The starting design is a 72-residue, three-helix minibinder against pheromone binding protein 3 from Odontomachus.

Target sequence: MKLTLLLFFTLVTYVATMGVEYEGMVESIANFLELTKDEVRPCFNMTGITQEDVMEFAQVKVDDLQTTNANIIASKMGCLMACLGEKKEIMTDARINVDKTKEIIHSMVEKQNIRLSKLPEFDQKVDSCANLVETVTYKCEVALTFVYCLCT

Starting design: SLIILPLLYAIQFARDQIAKARDAGNPEIEAIYREKLGQLIAIAEADPDDPEAIARVLTELARELREARARQ

Modelled complex:
């Protein structure tokens, strides 16, 4: 719970403090998702997310998401995630493709050449998180909620 | 809770930074990332649901990088 936020906060703050530029963030996400920078950059442009937005989001505690600026940044993050999810075929409109999600996670584990313990438990988590967003109709909210669920 | 997604991202990010440090001819930065990458992989293989261990690695990574860059 608070640890997922700590890891996310630490990783994003770490990226920001190490001088990673906007293009560095695009490249990092592209490498992670096995997309090209040309496929990722339009998702950043469409949402209007800036490096400053990412840095501010990394410093906001979950309980402090009530501020207007935090809500705006959270919305942009959800739309970014939805855009990328559509590129990976994880999402179509507001629906999660569970089988595709599991395939992509397993591919990432194989690519890393690691023997990740608890992968079957994560597959079960994908099912439950997809069910959680089953009735949500706005794709940006679906994406944000799904990713947070997967990380908690 | 399962924190596999952030852990996988951190591992890929470390690999990317190792390559960048090598291409830039910065063996001090490369060595720091290589050590932390090994620690993250060990966590992933032993028990990826160990958030305190992951947080410790990332915190030390940030500190060591800050100190190394200050010397350069």
């Amino acid at each position: 719970m608070k640890l997922t936020l700590l890891l996310f906060f630490t990783l994003v703050t770490y990226v920001a403090t190490m001088g990673v530029e906007y293009e560095g963030m695009v490249e990092s996400i592209a490498n992670f998702l096995e997309l090209t920078k040309d496929e990722v950059r339009p998702c950043f442009n469409m949402t209007g997310i800036t490096q400053e937005d990412v840095m501010e989001f990394a410093q906001v505690k979950v309980d402090d998401l009530q501020t207007t600026n935090a809500n705006i940044i959270a919305s942009k993050m959800g739309c970014l995630m939805a855009c990328l999810g559509e590129k990976k075929e994880i999402m179509t409109d507001a629906r999660i493709n569970v089988d595709k999600t599991k395939e992509i996670i397993h591919s990432m584990v194989e690519k890393q050449n690691i023997r990740l313990s608890k992968l079957p438990e994560f597959d079960q988590k994908v099912d439950s998180c997809a069910n959680l967003v089953e009735t949500v109709t706005y794709k940006c909210e679906v994406a944000l909620t799904f990713v947070y669920c997967l990380c908690t | 809770s399962l924190i596999i997604l952030p852990l996988l991202y951190a591992i890929q990010f470390a690999r990317d930074q190792i390559a960048k440090a090598r291409d830039a001819g910065n063996p001090e930065i490369e060595a720091i990332y290589r050590e932390k990458l090994g620690q993250l992989i060990a966590i992933a293989e032993a028990d990826p649901d160990d958030p305190e261990a992951i947080a410790r690695v990332l915190t030390e990574l940030a500190r060591e990088l800050r100190e190394a860059r200050a010397r350069q």

All structures and binding outcomes here are computed predictions, not assay results.

Helix 1 supplies most of the interface. Binder I4, L5 and L8 meet a hydrophobic surface formed by target F32, V109, L116 and F122. Binder Y9, Q12, R15 and D16 form hydrogen bonds among target S28, N31, K111 and Q112, and binder K20 makes a salt bridge with target E27. Helix 2 and the following loop lie along target loop residues I114 to K118.

## Trial 1: I4L

The I4L variant is predicted to engage the target about as strongly as the starting design. Both isomers rest against target L116 and F122 from helix 1, suggesting that either branching pattern fits. The starting design remains the parent sequence, on which the next mutation is made.

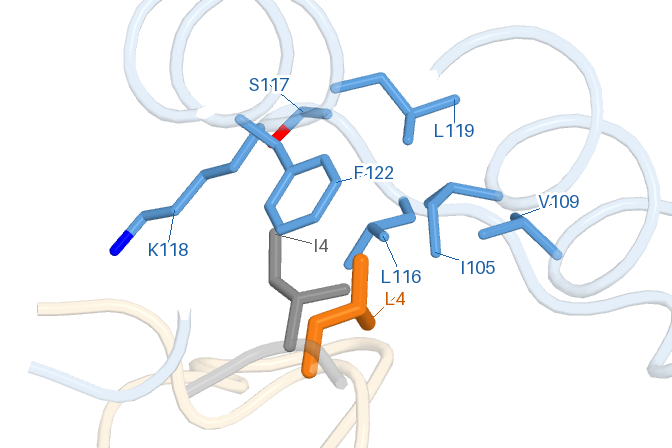
Close-up of I4L, with the old side chain gray, the new one orange and target residues, including L116 and F122, blue. Dashes in these pictures mark polar contacts in a single prediction; only those that persist from model to model count as bonds in the text.

## Trial 2: I11L

The binder bearing I11L is predicted to bind more tightly than the parent sequence. This helix 1 position keeps its contact with target Q112 and now also reaches target I114, so leucine's shape may cover that nonpolar side chain better. I11L is carried forward.

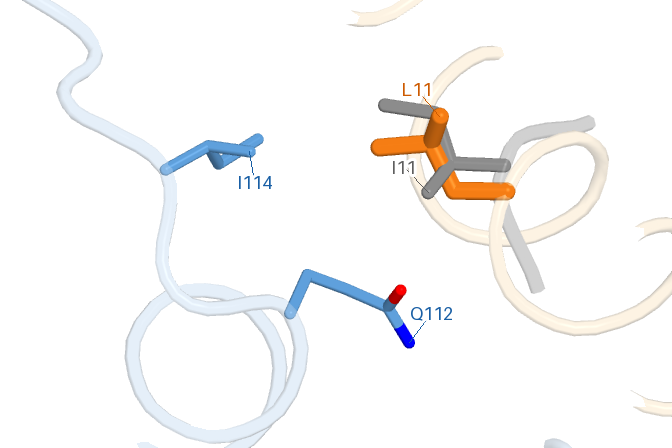
I11L beside target Q112 and I114.

## Trial 3: A55E

Were the binder to take on A55E, the expected result would be little change in binding. Alanine, on helix 3, only grazes target L6 and L7, and glutamate only grazes target L3 and L7, probably leaving its charge in solvent. A55 stays.

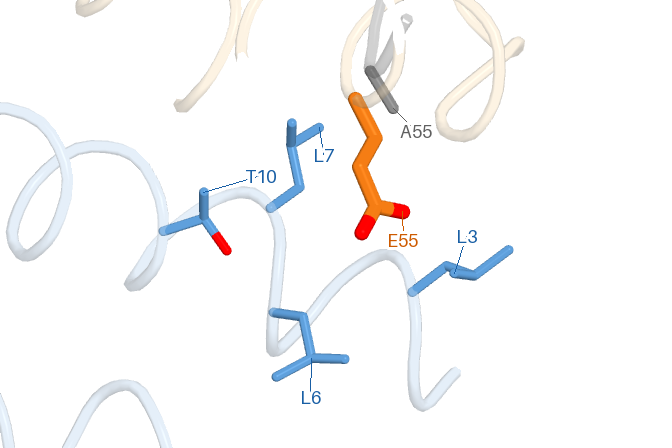
A55E with target L3, L6 and L7.

## Trial 4: L5Y

Following L5Y, the modelled complex is far less stable. Leucine on helix 1 sits against target F32, L150 and C151, whereas tyrosine keeps only L150 of these and adds target I105. This largely hydrophobic site seems poorly suited to a larger, hydroxyl-bearing ring. L5 is retained.

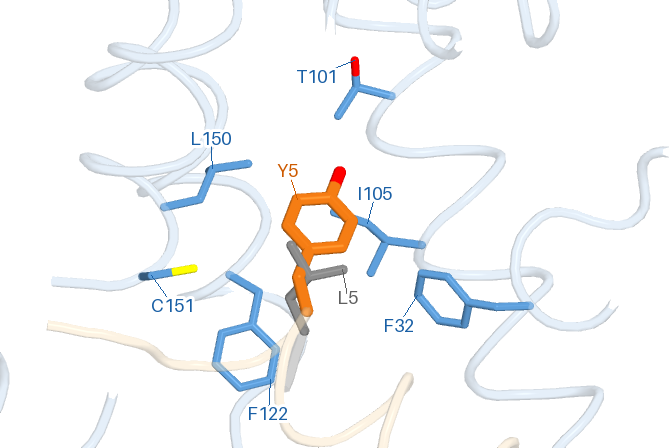
L5Y among target F32, I105, L150 and C151.

## Trial 5: L2F

The L2F variant is computed to bind about as strongly as the parent sequence. In the binder's N-terminal loop, leucine contacts target K118, E121, F122 and K125, while phenylalanine keeps only F122. Contact with the three charged residues appears to matter little. The mutation is not kept.

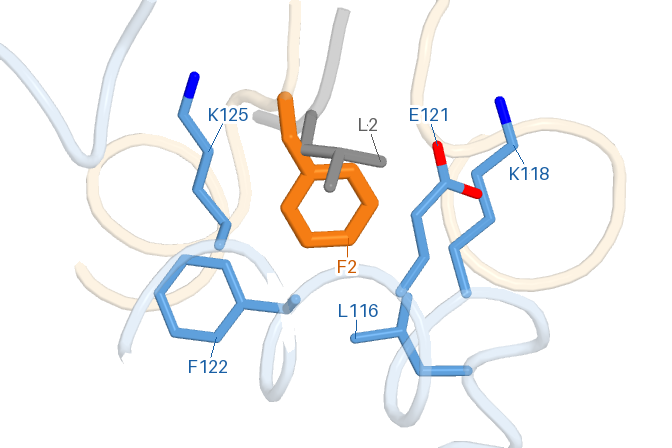
L2F with target K118, E121, F122 and K125.

## Trial 6: Y9F

The binder bearing Y9F is predicted to hold the target about as tightly as the parent sequence does. Removing the hydroxyl eliminates a hydrogen bond to target S28, but the helix 1 ring lies against target S28 and F32. The ring therefore seems the more important feature. Y9 stays.

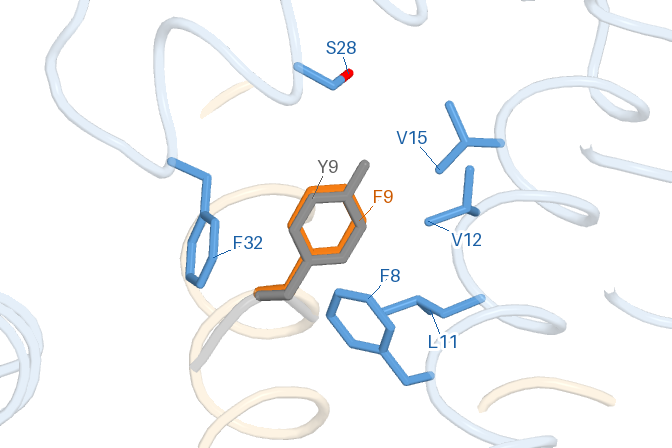
Y9F near target V12, S28 and F32.

## Trial 7: I4F

Introducing I4F would bring a predicted loss of binding. Phenylalanine keeps target L116, L119 and F122 and adds I105 and V109, but binder L5 loses target F32 and binder D49 loses its salt bridge to target K118. Since leucine is tolerated here, the ring's bulk may unsettle the surrounding fit. I4 is retained.

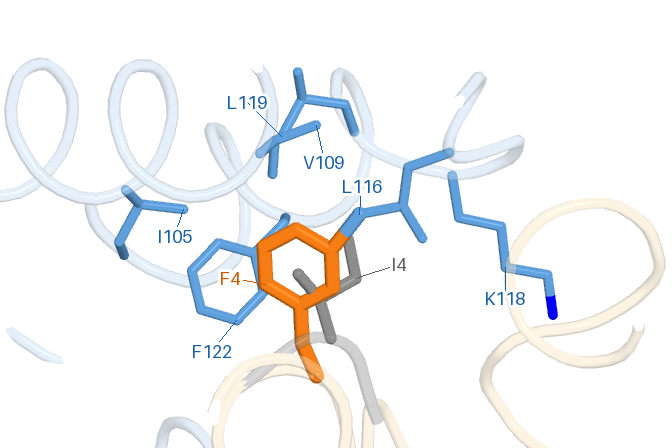
I4F among target I105, V109, L116, L119 and F122.

## Trial 8: E45Y

Following E45Y, the computed complex is less stable. Both residues touch target I114 from helix 2, but only glutamate forms a hydrogen bond with the backbone of target R115. The binder also shifts, and its I4 leaves target L116, suggesting that this bond helps position it. E45 remains.

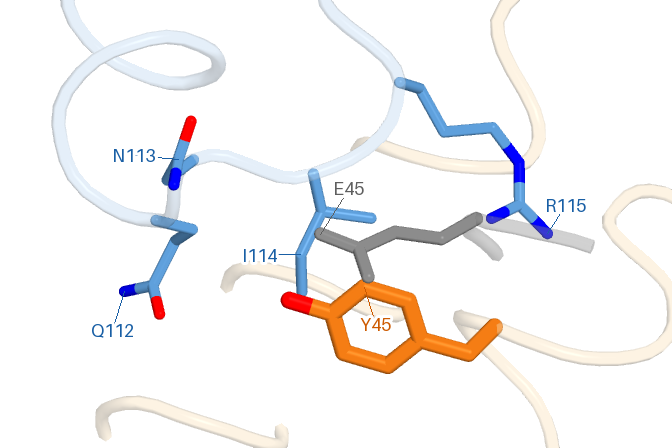
E45Y beside target I114 and R115.

## Trial 9: R69Y

The R69Y variant is expected to engage the target about as strongly as the parent sequence. Arginine on helix 3 only brushes target T17, M18 and G19, and tyrosine only brushes M18, so neither seems to contribute much. R69 stays.

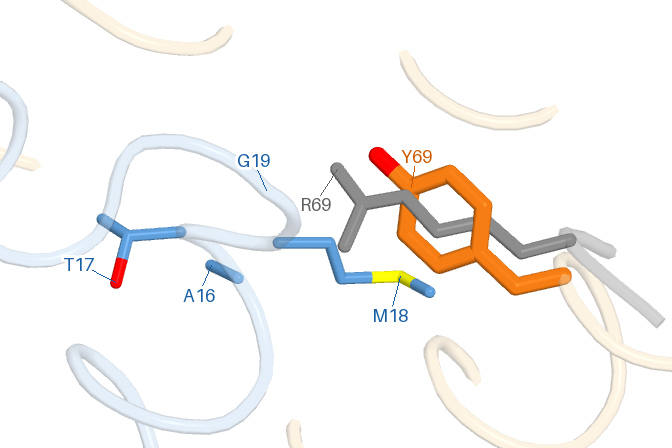
R69Y with target T17, M18 and G19.

## Trial 10: A55R

The binder bearing A55R is modelled as binding about as tightly as the parent sequence. Alanine's glancing contact with target L6 and L7 gives way to no persistent contact. Tolerance of either charge suggests that position 55 is peripheral, and the parent sequence is unchanged.

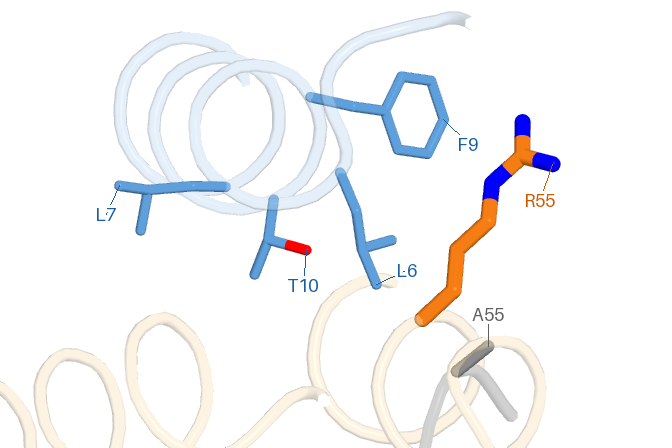
A55R with target L6, L7, F9 and T10.

## Trial 11: Q17H

Were the binder to take on Q17H, predicted binding would be essentially unchanged. Glutamine on helix 1 skims target M18, and histidine finds no consistent partner, so there is apparently little to lose. Q17 is kept.

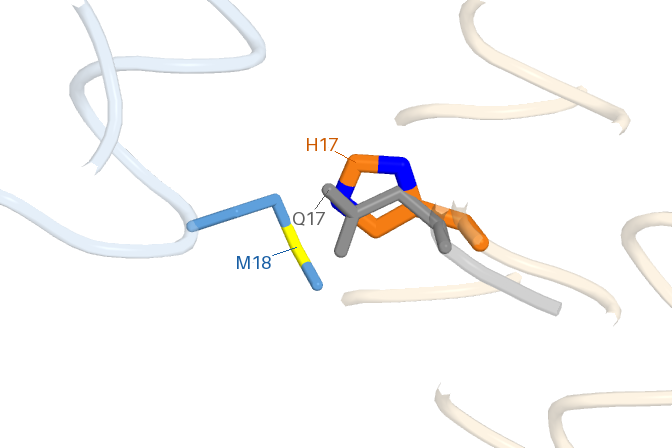
Q17H with target M18.

## Trial 12: Q12F

Following Q12F, the predicted complex is far less stable. Phenylalanine rests against target N31 and F32 but cannot replace glutamine's hydrogen bonds to target K111 and Q112. One turn along helix 1, binder D16 also loses its bond to target N31. Disruption of this polar network probably explains the drop, and Q12 stays.

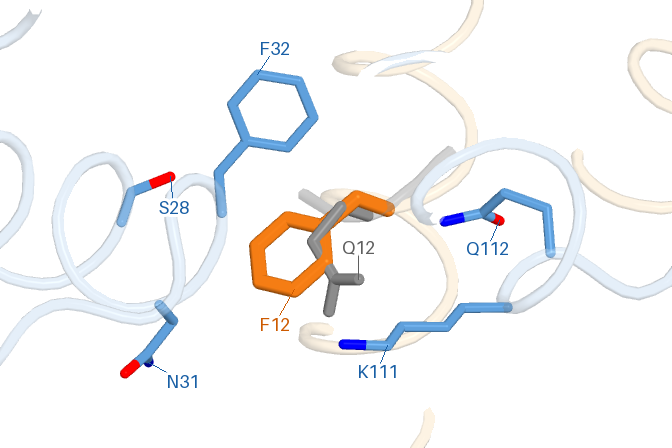
Q12F among target N31, F32, K111 and Q112.

## Trial 13: L2N

The L2N variant is predicted to engage the target more strongly than the parent sequence. Like phenylalanine, asparagine keeps target F122 and gives up the charged neighbours, but it also meets target C151, forming a hydrogen bond between the two backbones. The small polar residue may favor a loop conformation that permits this pairing. L2N joins I11L in the parent sequence.

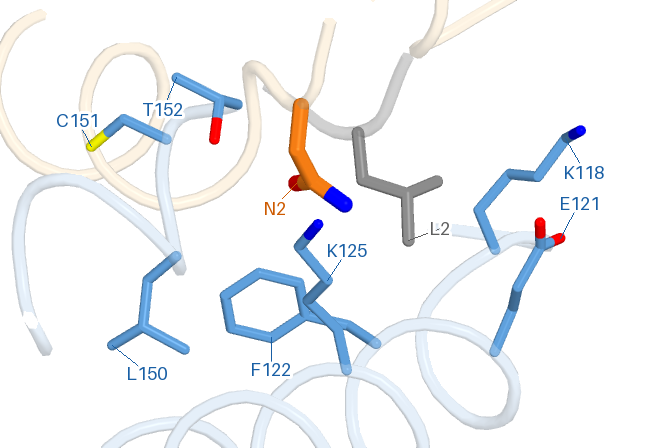
L2N with target F122 and C151.

## Trial 14: L58R

The binder bearing L58R is computed to bind less tightly than the parent sequence. Leucine on helix 3 lies against target F8 and F9, whereas arginine contacts target T10, L11 and Y14. The binder moves, and its N2 loses the backbone bond to target C151. A long, charged side chain likely suits this mostly nonpolar stretch poorly. L58 is retained.

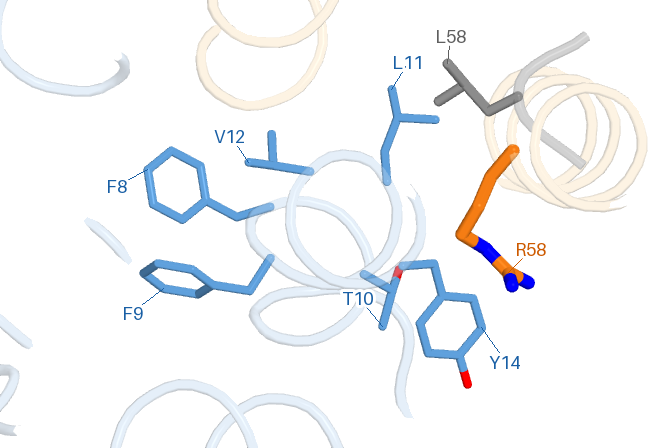
L58R among target F8, F9, T10, L11 and Y14.

## Trial 15: S1T

Introducing S1T would leave predicted binding about the same. The binder's first residue exchanges target K2 for T4, and the binder repositions, its F13 trading target A16 for V15. These contacts point to no clear advantage for either arrangement. S1 stays.

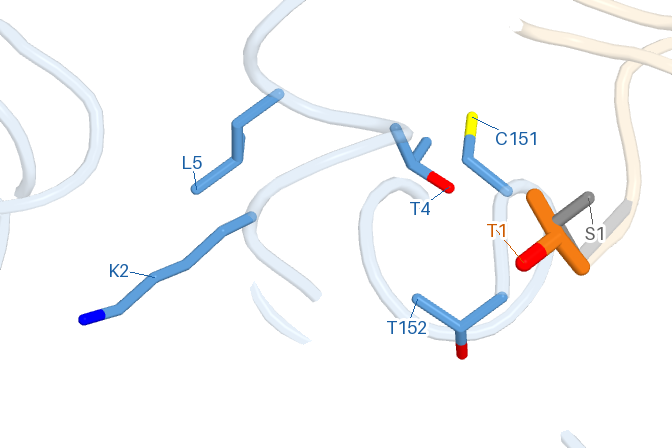
S1T near target K2 and T4.

## Trial 16: I54F

Following I54F, the modelled complex is more stable. Isoleucine on helix 3 has no lasting contact with the target, while phenylalanine reaches target V12, and binder L58 gains target L11. The added hydrophobic contact seems to outweigh losses elsewhere, including that between binder L11 and target I114. I54F is carried forward.

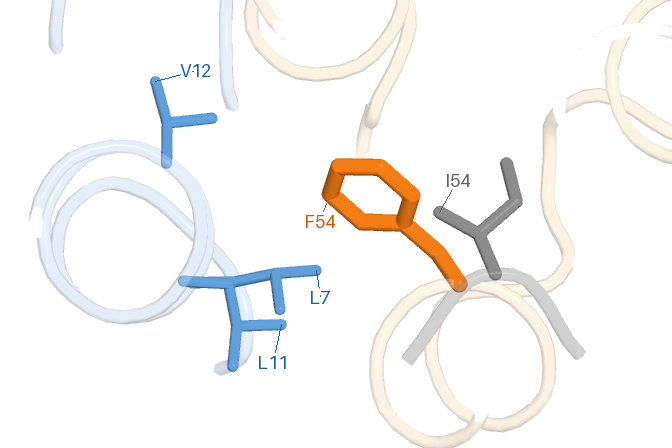
I54F with target L7, L11 and V12.

## Final design and target preferences

The best design in the series carries L2N, I11L and I54F, and its predicted binding is far better than that of the starting design.

Final design: SNIILPLLYALQFARDQIAKARDAGNPEIEAIYREKLGQLIAIAEADPDDPEAFARVLTELARELREARARQ

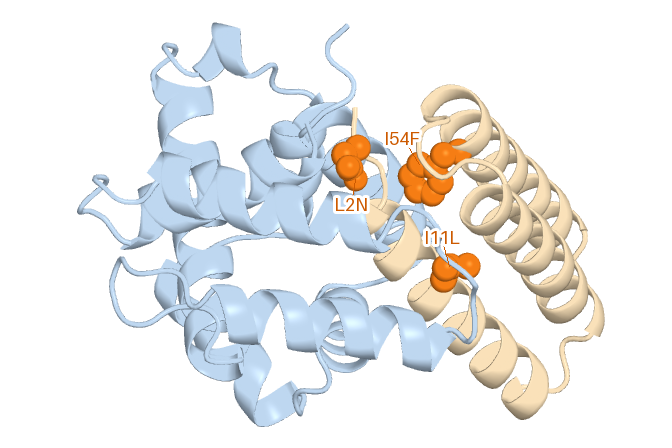
The final complex, with the target pale blue, the binder pale orange and the side chains changed by L2N, I11L and I54F as orange spheres.

The predictions favor an interface led by helix 1, with aliphatic residues at binder positions 4 and 5 facing target L116, F122 and L150, and leucine at 11. Either tyrosine or phenylalanine serves at 9. They also favor hydrogen-bonding side chains at 12 and 45: glutamine for target K111 and Q112, and glutamate for the backbone of target R115. Asparagine is preferred at binder position 2, beside target C151, as are hydrophobic F54 and L58 against the target's N-terminal helix.

Binder positions 1, 17, 55 and 69 appear indifferent to the mutations tried. The changes to avoid, according to the predictions, are tyrosine at 5 and phenylalanine at 12 above all, followed by phenylalanine at 4, tyrosine at 45 and arginine at 58.